Side-chain substitutions in a minibinder against the ubiquitin-like domain of WSS1 homolog 2

A methionine lay on one strand of the target site, with leucines nearby and lysines and arginines around them. The target was the ubiquitin-like domain of DNA-dependent metalloprotease WSS1 homolog 2 from Schizosaccharomyces pombe, and its partner was a helical minibinder of 91 residues. Every structure and binding outcome here was computed, and none was measured.

The target sequence: MELKFSCRGNVIALSFNENDTVLDAKEKLGQEIDVSPSLIKLLYKGNLSDDSHLQDVVKNESKIMCLIRQDKDIV

The starting binder: SMMMKVAKKIKKKALKMPGIFEMVKKVKEFMEEDPKYRKADAKAFLEVAIEILKDDGIDVDIDVDNVSDTTVNNVMNALNFIVDEVEKELS

Predicted structure:
Amino acid sequence: MELKFSCRGNVIALSFNENDTVLDAKEKLGQEIDVSPSLIKLLYKGNLSDDSHLQDVVKNESKIMCLIRQDKDIV
Amino acid sequence: SMMMKVAKKIKKKALKMPGIFEMVKKVKEFMEEDPKYRKADAKAFLEVAIEILKDDGIDVDIDVDNVSDTTVNNVMNALNFIVDEVEKELS
């Protein structure tokens, strides 16, 4: 399964196994863009829960919105 | 405008599918909090929204390759519209 992540104006294509979870996708994408998985929110026709299996919530070549939380100093 | 046509259709989906409403609220939240990436978030939302509507057989002609400040404002207005309308229906 290949997924296309729209991250910060870039499209990143990554391949996954049939039983991979959303958390697995965040970890792989986080390694690719050097961002902690905990800062990544994945959206596709709804919010994707970390424990969901990718094959249940997305399709091959789905375009997934990747939102990355900005770490901000407390002012 | 085409953006408001998209917004009205996404609103209808959000009323039926709570996950879509959560997505809309989350996009609105991120765009409000992170102006540095606001154009990128608007582009990503449009790409997902077009795919949602295409699955329903609705063809949308929006240029997602060149997102202007005007398009960003239109997306923000669309997001606010969807949240306001869905919250009215749920109240």

That methionine was target M65, and the binder faced it with helices 2 and 3. Each design was compared with its parent, the best design up to that point.

The first design carried A40I, in helix 3, where the alanine rested against target R8. Computed binding went down. The complex could not be modelled with confidence, so one could only infer that the branched isoleucine was too bulky there or suited the helix less well.

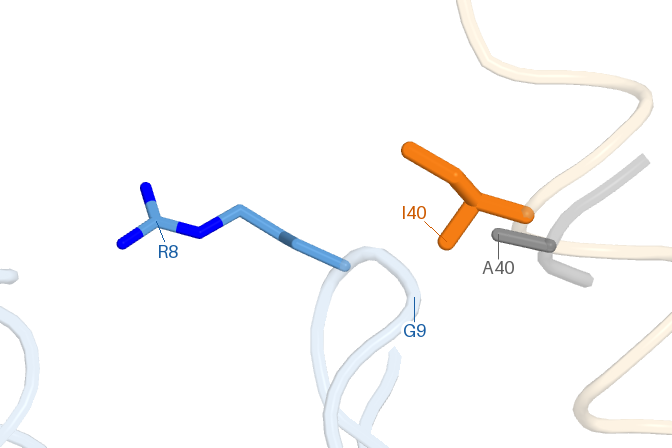
A40I beside target R8 and G9, with the old side chain in gray, the new one in orange and target residues in blue. Throughout, dashed lines are the polar contacts of just the one model drawn; the description keeps to bonds found in a majority of the models.

The next design paired A40L with D41L, replacing the same alanine and an aspartate that lay against target L67. The pair was predicted to be severely damaging. No reliable placement emerged. Crowding near target R8 would fit both replacements of A40, though losing the aspartate may also have mattered.

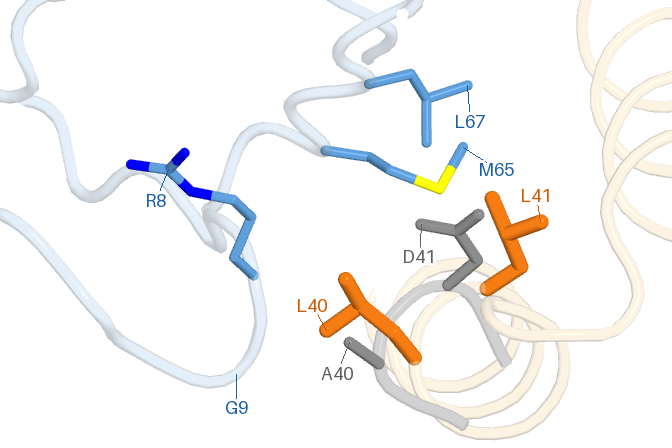
A40L and D41L with target R8, G9, M65 and L67.

In helix 2, M23Y replaced a methionine that sat on target L43 and G46. This substitution was predicted to be damaging. Its contacts were uncertain, but a rigid ring may have fitted that surface less easily than a flexible chain.

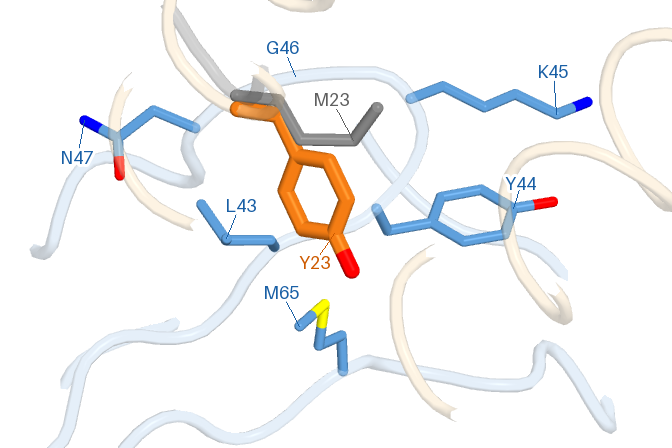
M23Y overlaid on the parent's pose, near target L43, G46 and M65.

Then came E47S with D55W. Binder E47 only grazed target S6, while D55 formed a salt bridge with target K45. Computed binding went down sharply, and the model gave no dependable arrangement. Giving up a charge pair was a plausible cost, although neither substitution was tested alone.

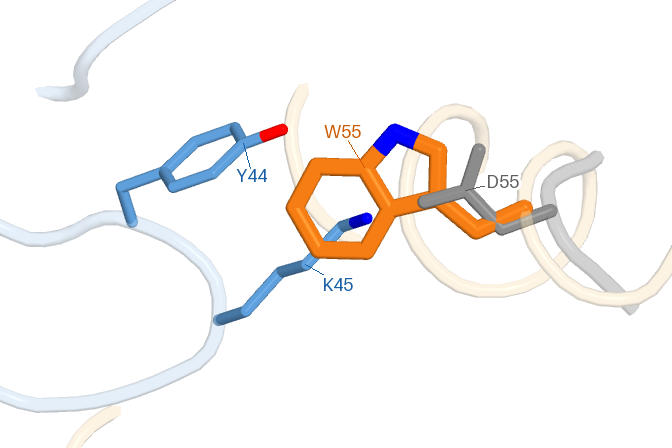
D55W superimposed on the parent's pose, beside target Y44 and K45.

Another design combined D41M, at the contact with target L67, and E51W, where the glutamate just brushed target K63. The prediction was one of heavy damage. With no trustworthy complex to inspect, a reasonable guess was that removing two acids suited this positively charged site poorly.

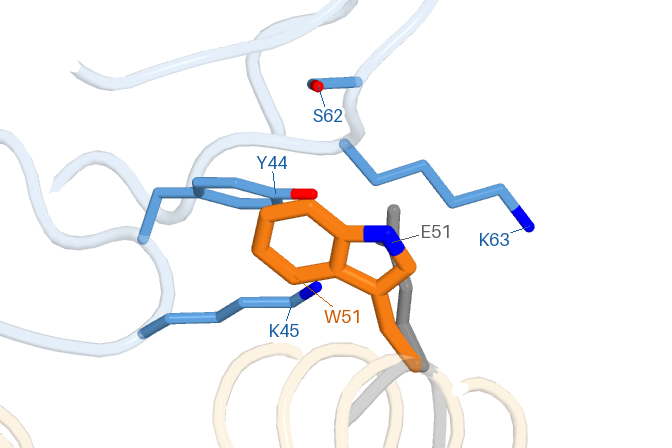
E51W laid over the parent's pose, with target Y44, K45, S62 and K63.

V48A shortened a valine of helix 3 that touched target M65. Computed binding went down, and the starting design remained the parent. The binder's position was again uncertain, but alanine was probably too short to cover the same surface.

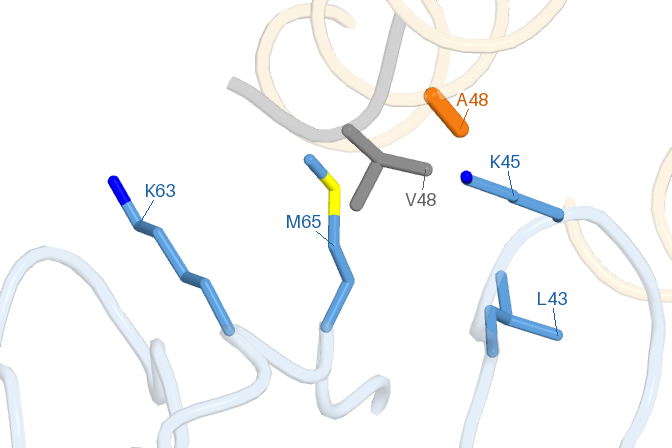
V48A among target L43, K45, K63 and M65.

K26D reversed the charge of a helix 2 lysine that lay against target K41. It was predicted to be strongly advantageous, and this design became the parent. The aspartate stayed against target K41, formed a salt bridge with it and hydrogen-bonded to target N47. Most likely a repulsion had been turned into an attraction. Elsewhere, binder E47 gained a salt bridge with target K63, binder D41 shifted from target L67 to M65, and binder D34 and A40 lost their packing against target Q70 and R8, respectively.

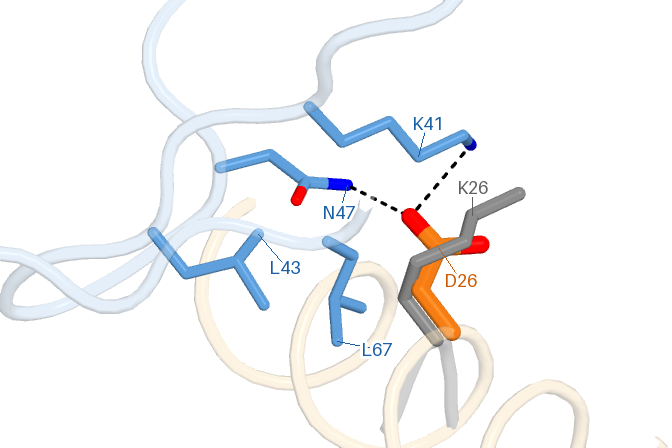
K26D with target K41, L43, N47 and L67.

On that background, E22Q altered a glutamate that scarcely reached target N47, and I52Y an isoleucine resting on target K45. The pair was predicted to be tolerated, with no real change, and was not kept. Both new residues had the same partners as the old. Binder A40 regained target R8, binder E51 hydrogen-bonded to target Y44, and binder D55 traded packing against target K45 for a salt bridge with target K59. Extra contacts thus brought no net predicted benefit.

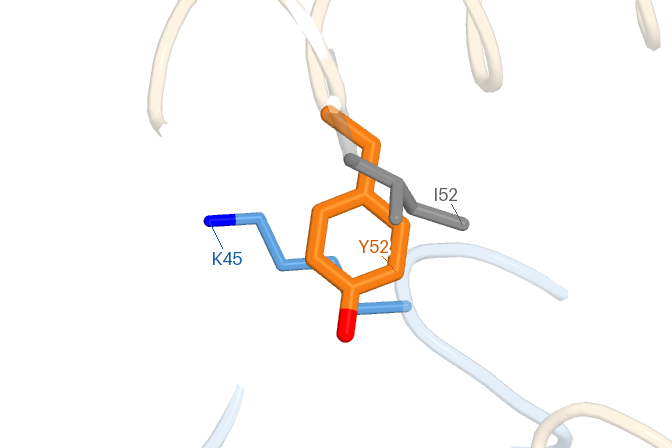
I52Y beside target K45.

D41Y, made alone, replaced the aspartate that now touched target M65. Computed binding went down steeply. The tyrosine reached both target M65 and L67, while binder F45 lost its contact with that methionine. The ring may have disturbed neighbouring packing, or the lost charge may have mattered, since every design that put a larger, uncharged residue here fared badly.

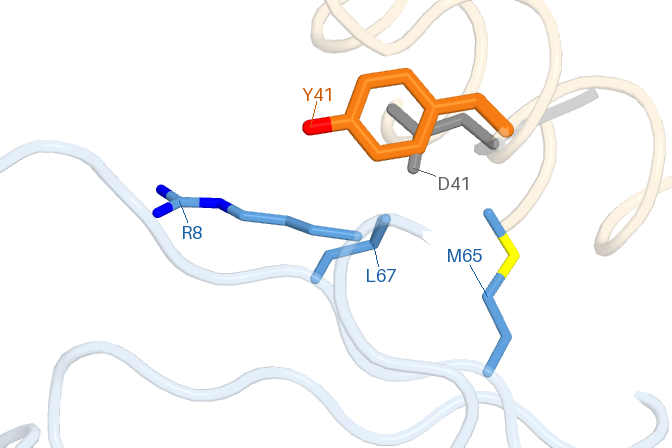
D41Y with target R8, M65 and L67.

G19P and V48Q came together. The glycine made a backbone-to-backbone hydrogen bond with target N47, and the valine in this parent leaned on target Y44. Computed binding went up, and both substitutions joined K26D in a new parent. The proline preserved the backbone bond. The glutamine lay against target Y44 and M65 and hydrogen-bonded to the backbone of target K45 and K63. Binder E22 also settled against target N47, A40 against target R8, and E29 formed a salt bridge with target R69. Proline may have steadied helix 2, and glutamine may have filled its site better, but the credit could not be divided.

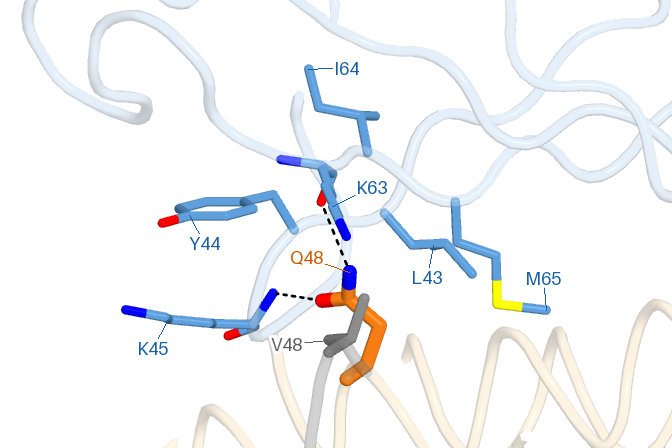
V48Q with target Y44, K45, K63 and M65.

F45H changed a helix 3 phenylalanine in contact with target M65. The substitution was predicted to be very damaging. Histidine still touched the methionine, so the contacts did not explain the result. Perhaps a smaller, polar ring made a poorer partner for that greasy side chain or for the binder's own core.

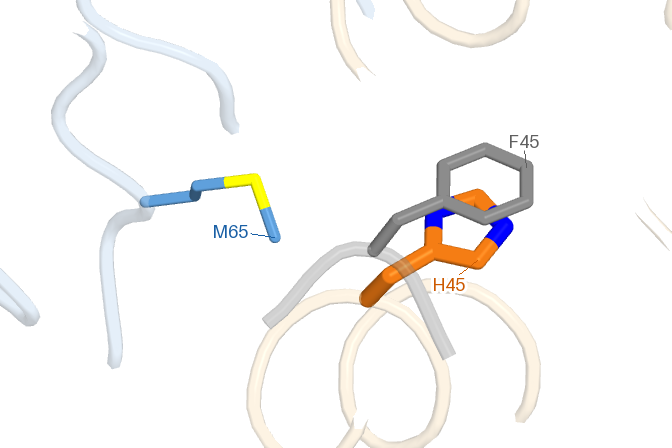
F45H next to target M65.

The next design joined F30L to I52V. Binder F30 spread across target K41, L67, I68 and R69, and I52 met target K45. Computed binding went down. The leucine retained only target L67, whereas the valine still met target K45, now joined by binder E51. Binder E22 lost its packing and D26 its hydrogen bond with target N47, and binder E29 lost its bridge to target R69, suggesting a loosened helix 2.

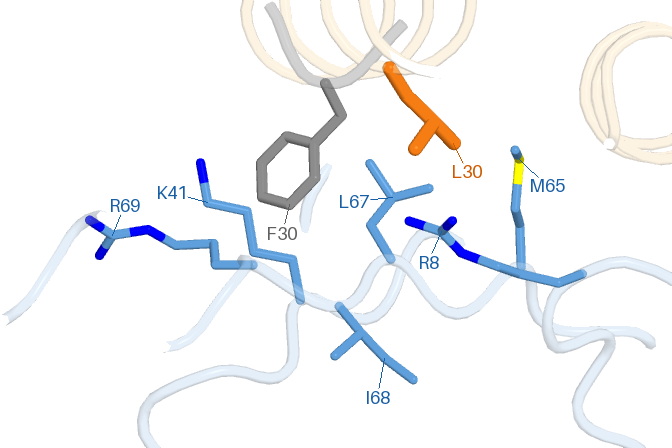
F30L, from the paired design, with target R8, K41, L67, I68 and R69.

F30L was then made alone, replacing the same broad contact along target K41 and L67 through R69. It too was predicted to be damaging. Leucine again reached only target L67, and the same helix 2 contacts disappeared. F30L was therefore sufficient for a loss without I52V, probably because leucine covered too little of this patch.

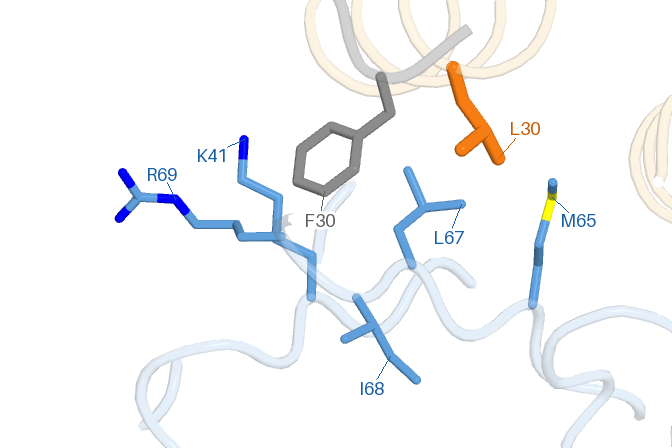
F30L alone, with target K41, M65, L67, I68 and R69.

D26E lengthened the acid that engaged target K41 and N47, while V27A trimmed a valine lying on target M65. Together they sent computed binding down. Both new side chains only skimmed the target. Binder E29 lost its salt bridge, binder D41 met target L67, and binder K43 came close to the like charge of target K63. Negative charge alone may not have sufficed at position 26, though the smaller residue at 27 could equally have been responsible.

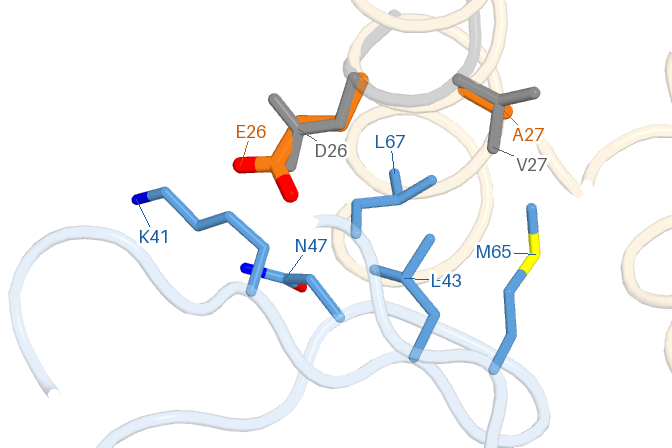
D26E and V27A with target K41, L43, N47, M65 and L67.

F30P replaced the ring spanning target K41 and L67 through R69, and E51L a glutamate in marginal contact with target K45. This design was predicted to be highly damaging. The leucine did settle against target K45, but proline held no stable contact, and binder F45 came away from target M65. Proline probably both emptied the patch and distorted helix 2, although its effect was not isolated.

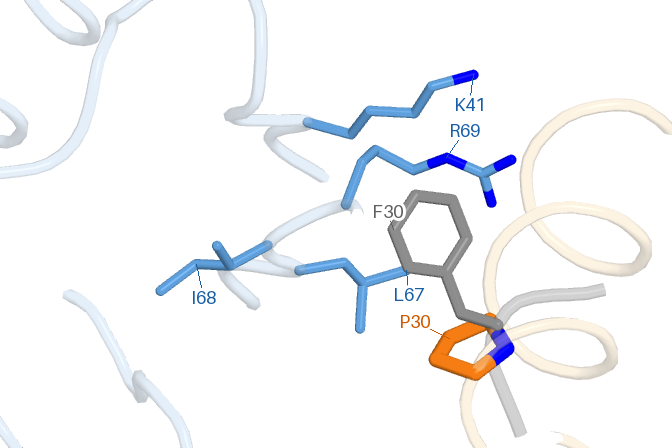
F30P with target K41, L67, I68 and R69.

V27R put arginine in place of the valine on target M65. Computed binding went down a long way. The arginine still touched that methionine, as binder F30 now did, but binder E22, D26 and E29 lost links to target N47 and R69. A long, positive side chain was likely ill suited to a hydrophobic spot surrounded by basic residues.

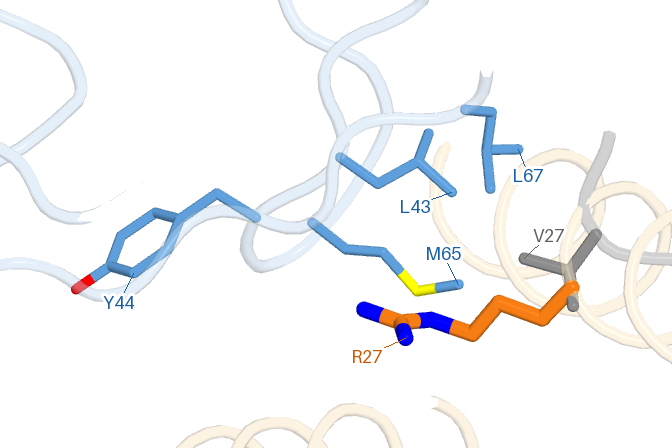
V27R among target L43, Y44, M65 and L67.

F30I returned to the phenylalanine covering target K41, L67, I68 and R69. It was predicted to be tolerated, about level with the parent, which was retained. Isoleucine kept target L67 and R69, and binder V27 picked up target L67, although the salt bridge from binder E29 was lost. An aromatic ring thus seemed dispensable, and the contrast with leucine suggested that shape, and perhaps reaching target R69, mattered.

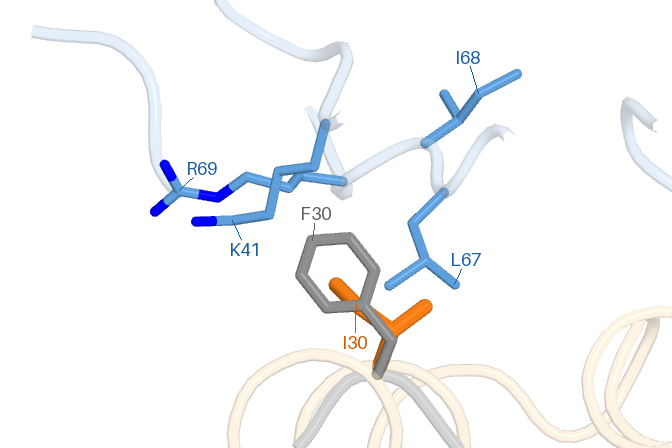
F30I with target K41, L67, I68 and R69.

Q48L replaced the glutamine that touched target Y44 and M65 and bonded to the backbone of target K45 and K63. Computed binding stayed about the same, and the parent stood. Leucine nestled against target L43, Y44 and M65 without those hydrogen bonds, while binder E29, A40 and F45 lost contacts with target R69, R8 and M65, respectively. Hydrophobic packing apparently could stand in for the polar bonds.

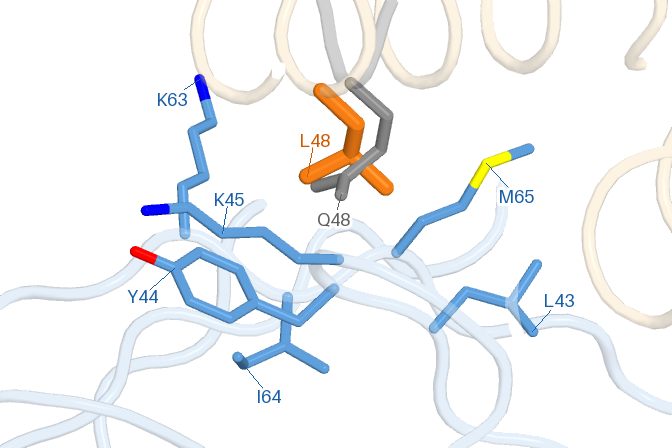
Q48L with target L43, Y44, K45, K63 and M65.

The best design overall carried G19P, K26D and V48Q, and its predicted binding was far better than that of the start.

Its sequence: SMMMKVAKKIKKKALKMPPIFEMVKDVKEFMEEDPKYRKADAKAFLEQAIEILKDDGIDVDIDVDNVSDTTVNNVMNALNFIVDEVEKELS

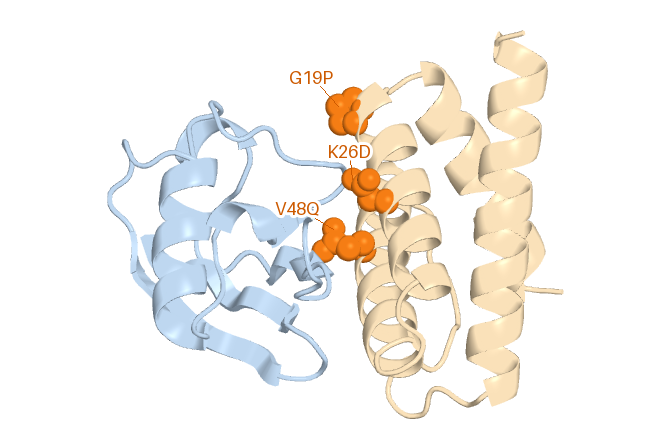
The whole final complex, with the target in pale blue, the binder in pale orange and side chains that differ from the start as orange spheres.

Taken together, the predictions favored a binder that covered target M65 and its neighbouring leucines with hydrophobic side chains and met the surrounding lysines with acids. The clearest preference was for aspartate at binder position 26, facing target K41 and N47. Keeping binder D41 was also favored, as, less certainly, was D55 opposite target K45. The bridge from binder E29 to target R69 appeared optional.

For packing, they favored methionine at binder position 23, valine at 27, phenylalanine or isoleucine at 30, a small alanine at 40 and phenylalanine at 45. Position 48 accepted glutamine or leucine, both seen alongside proline at 19. They argued against positive charge at 26 or 27, leucine or proline at 30, tyrosine at 23, added bulk at 40 or 41, histidine at 45 and alanine at 48.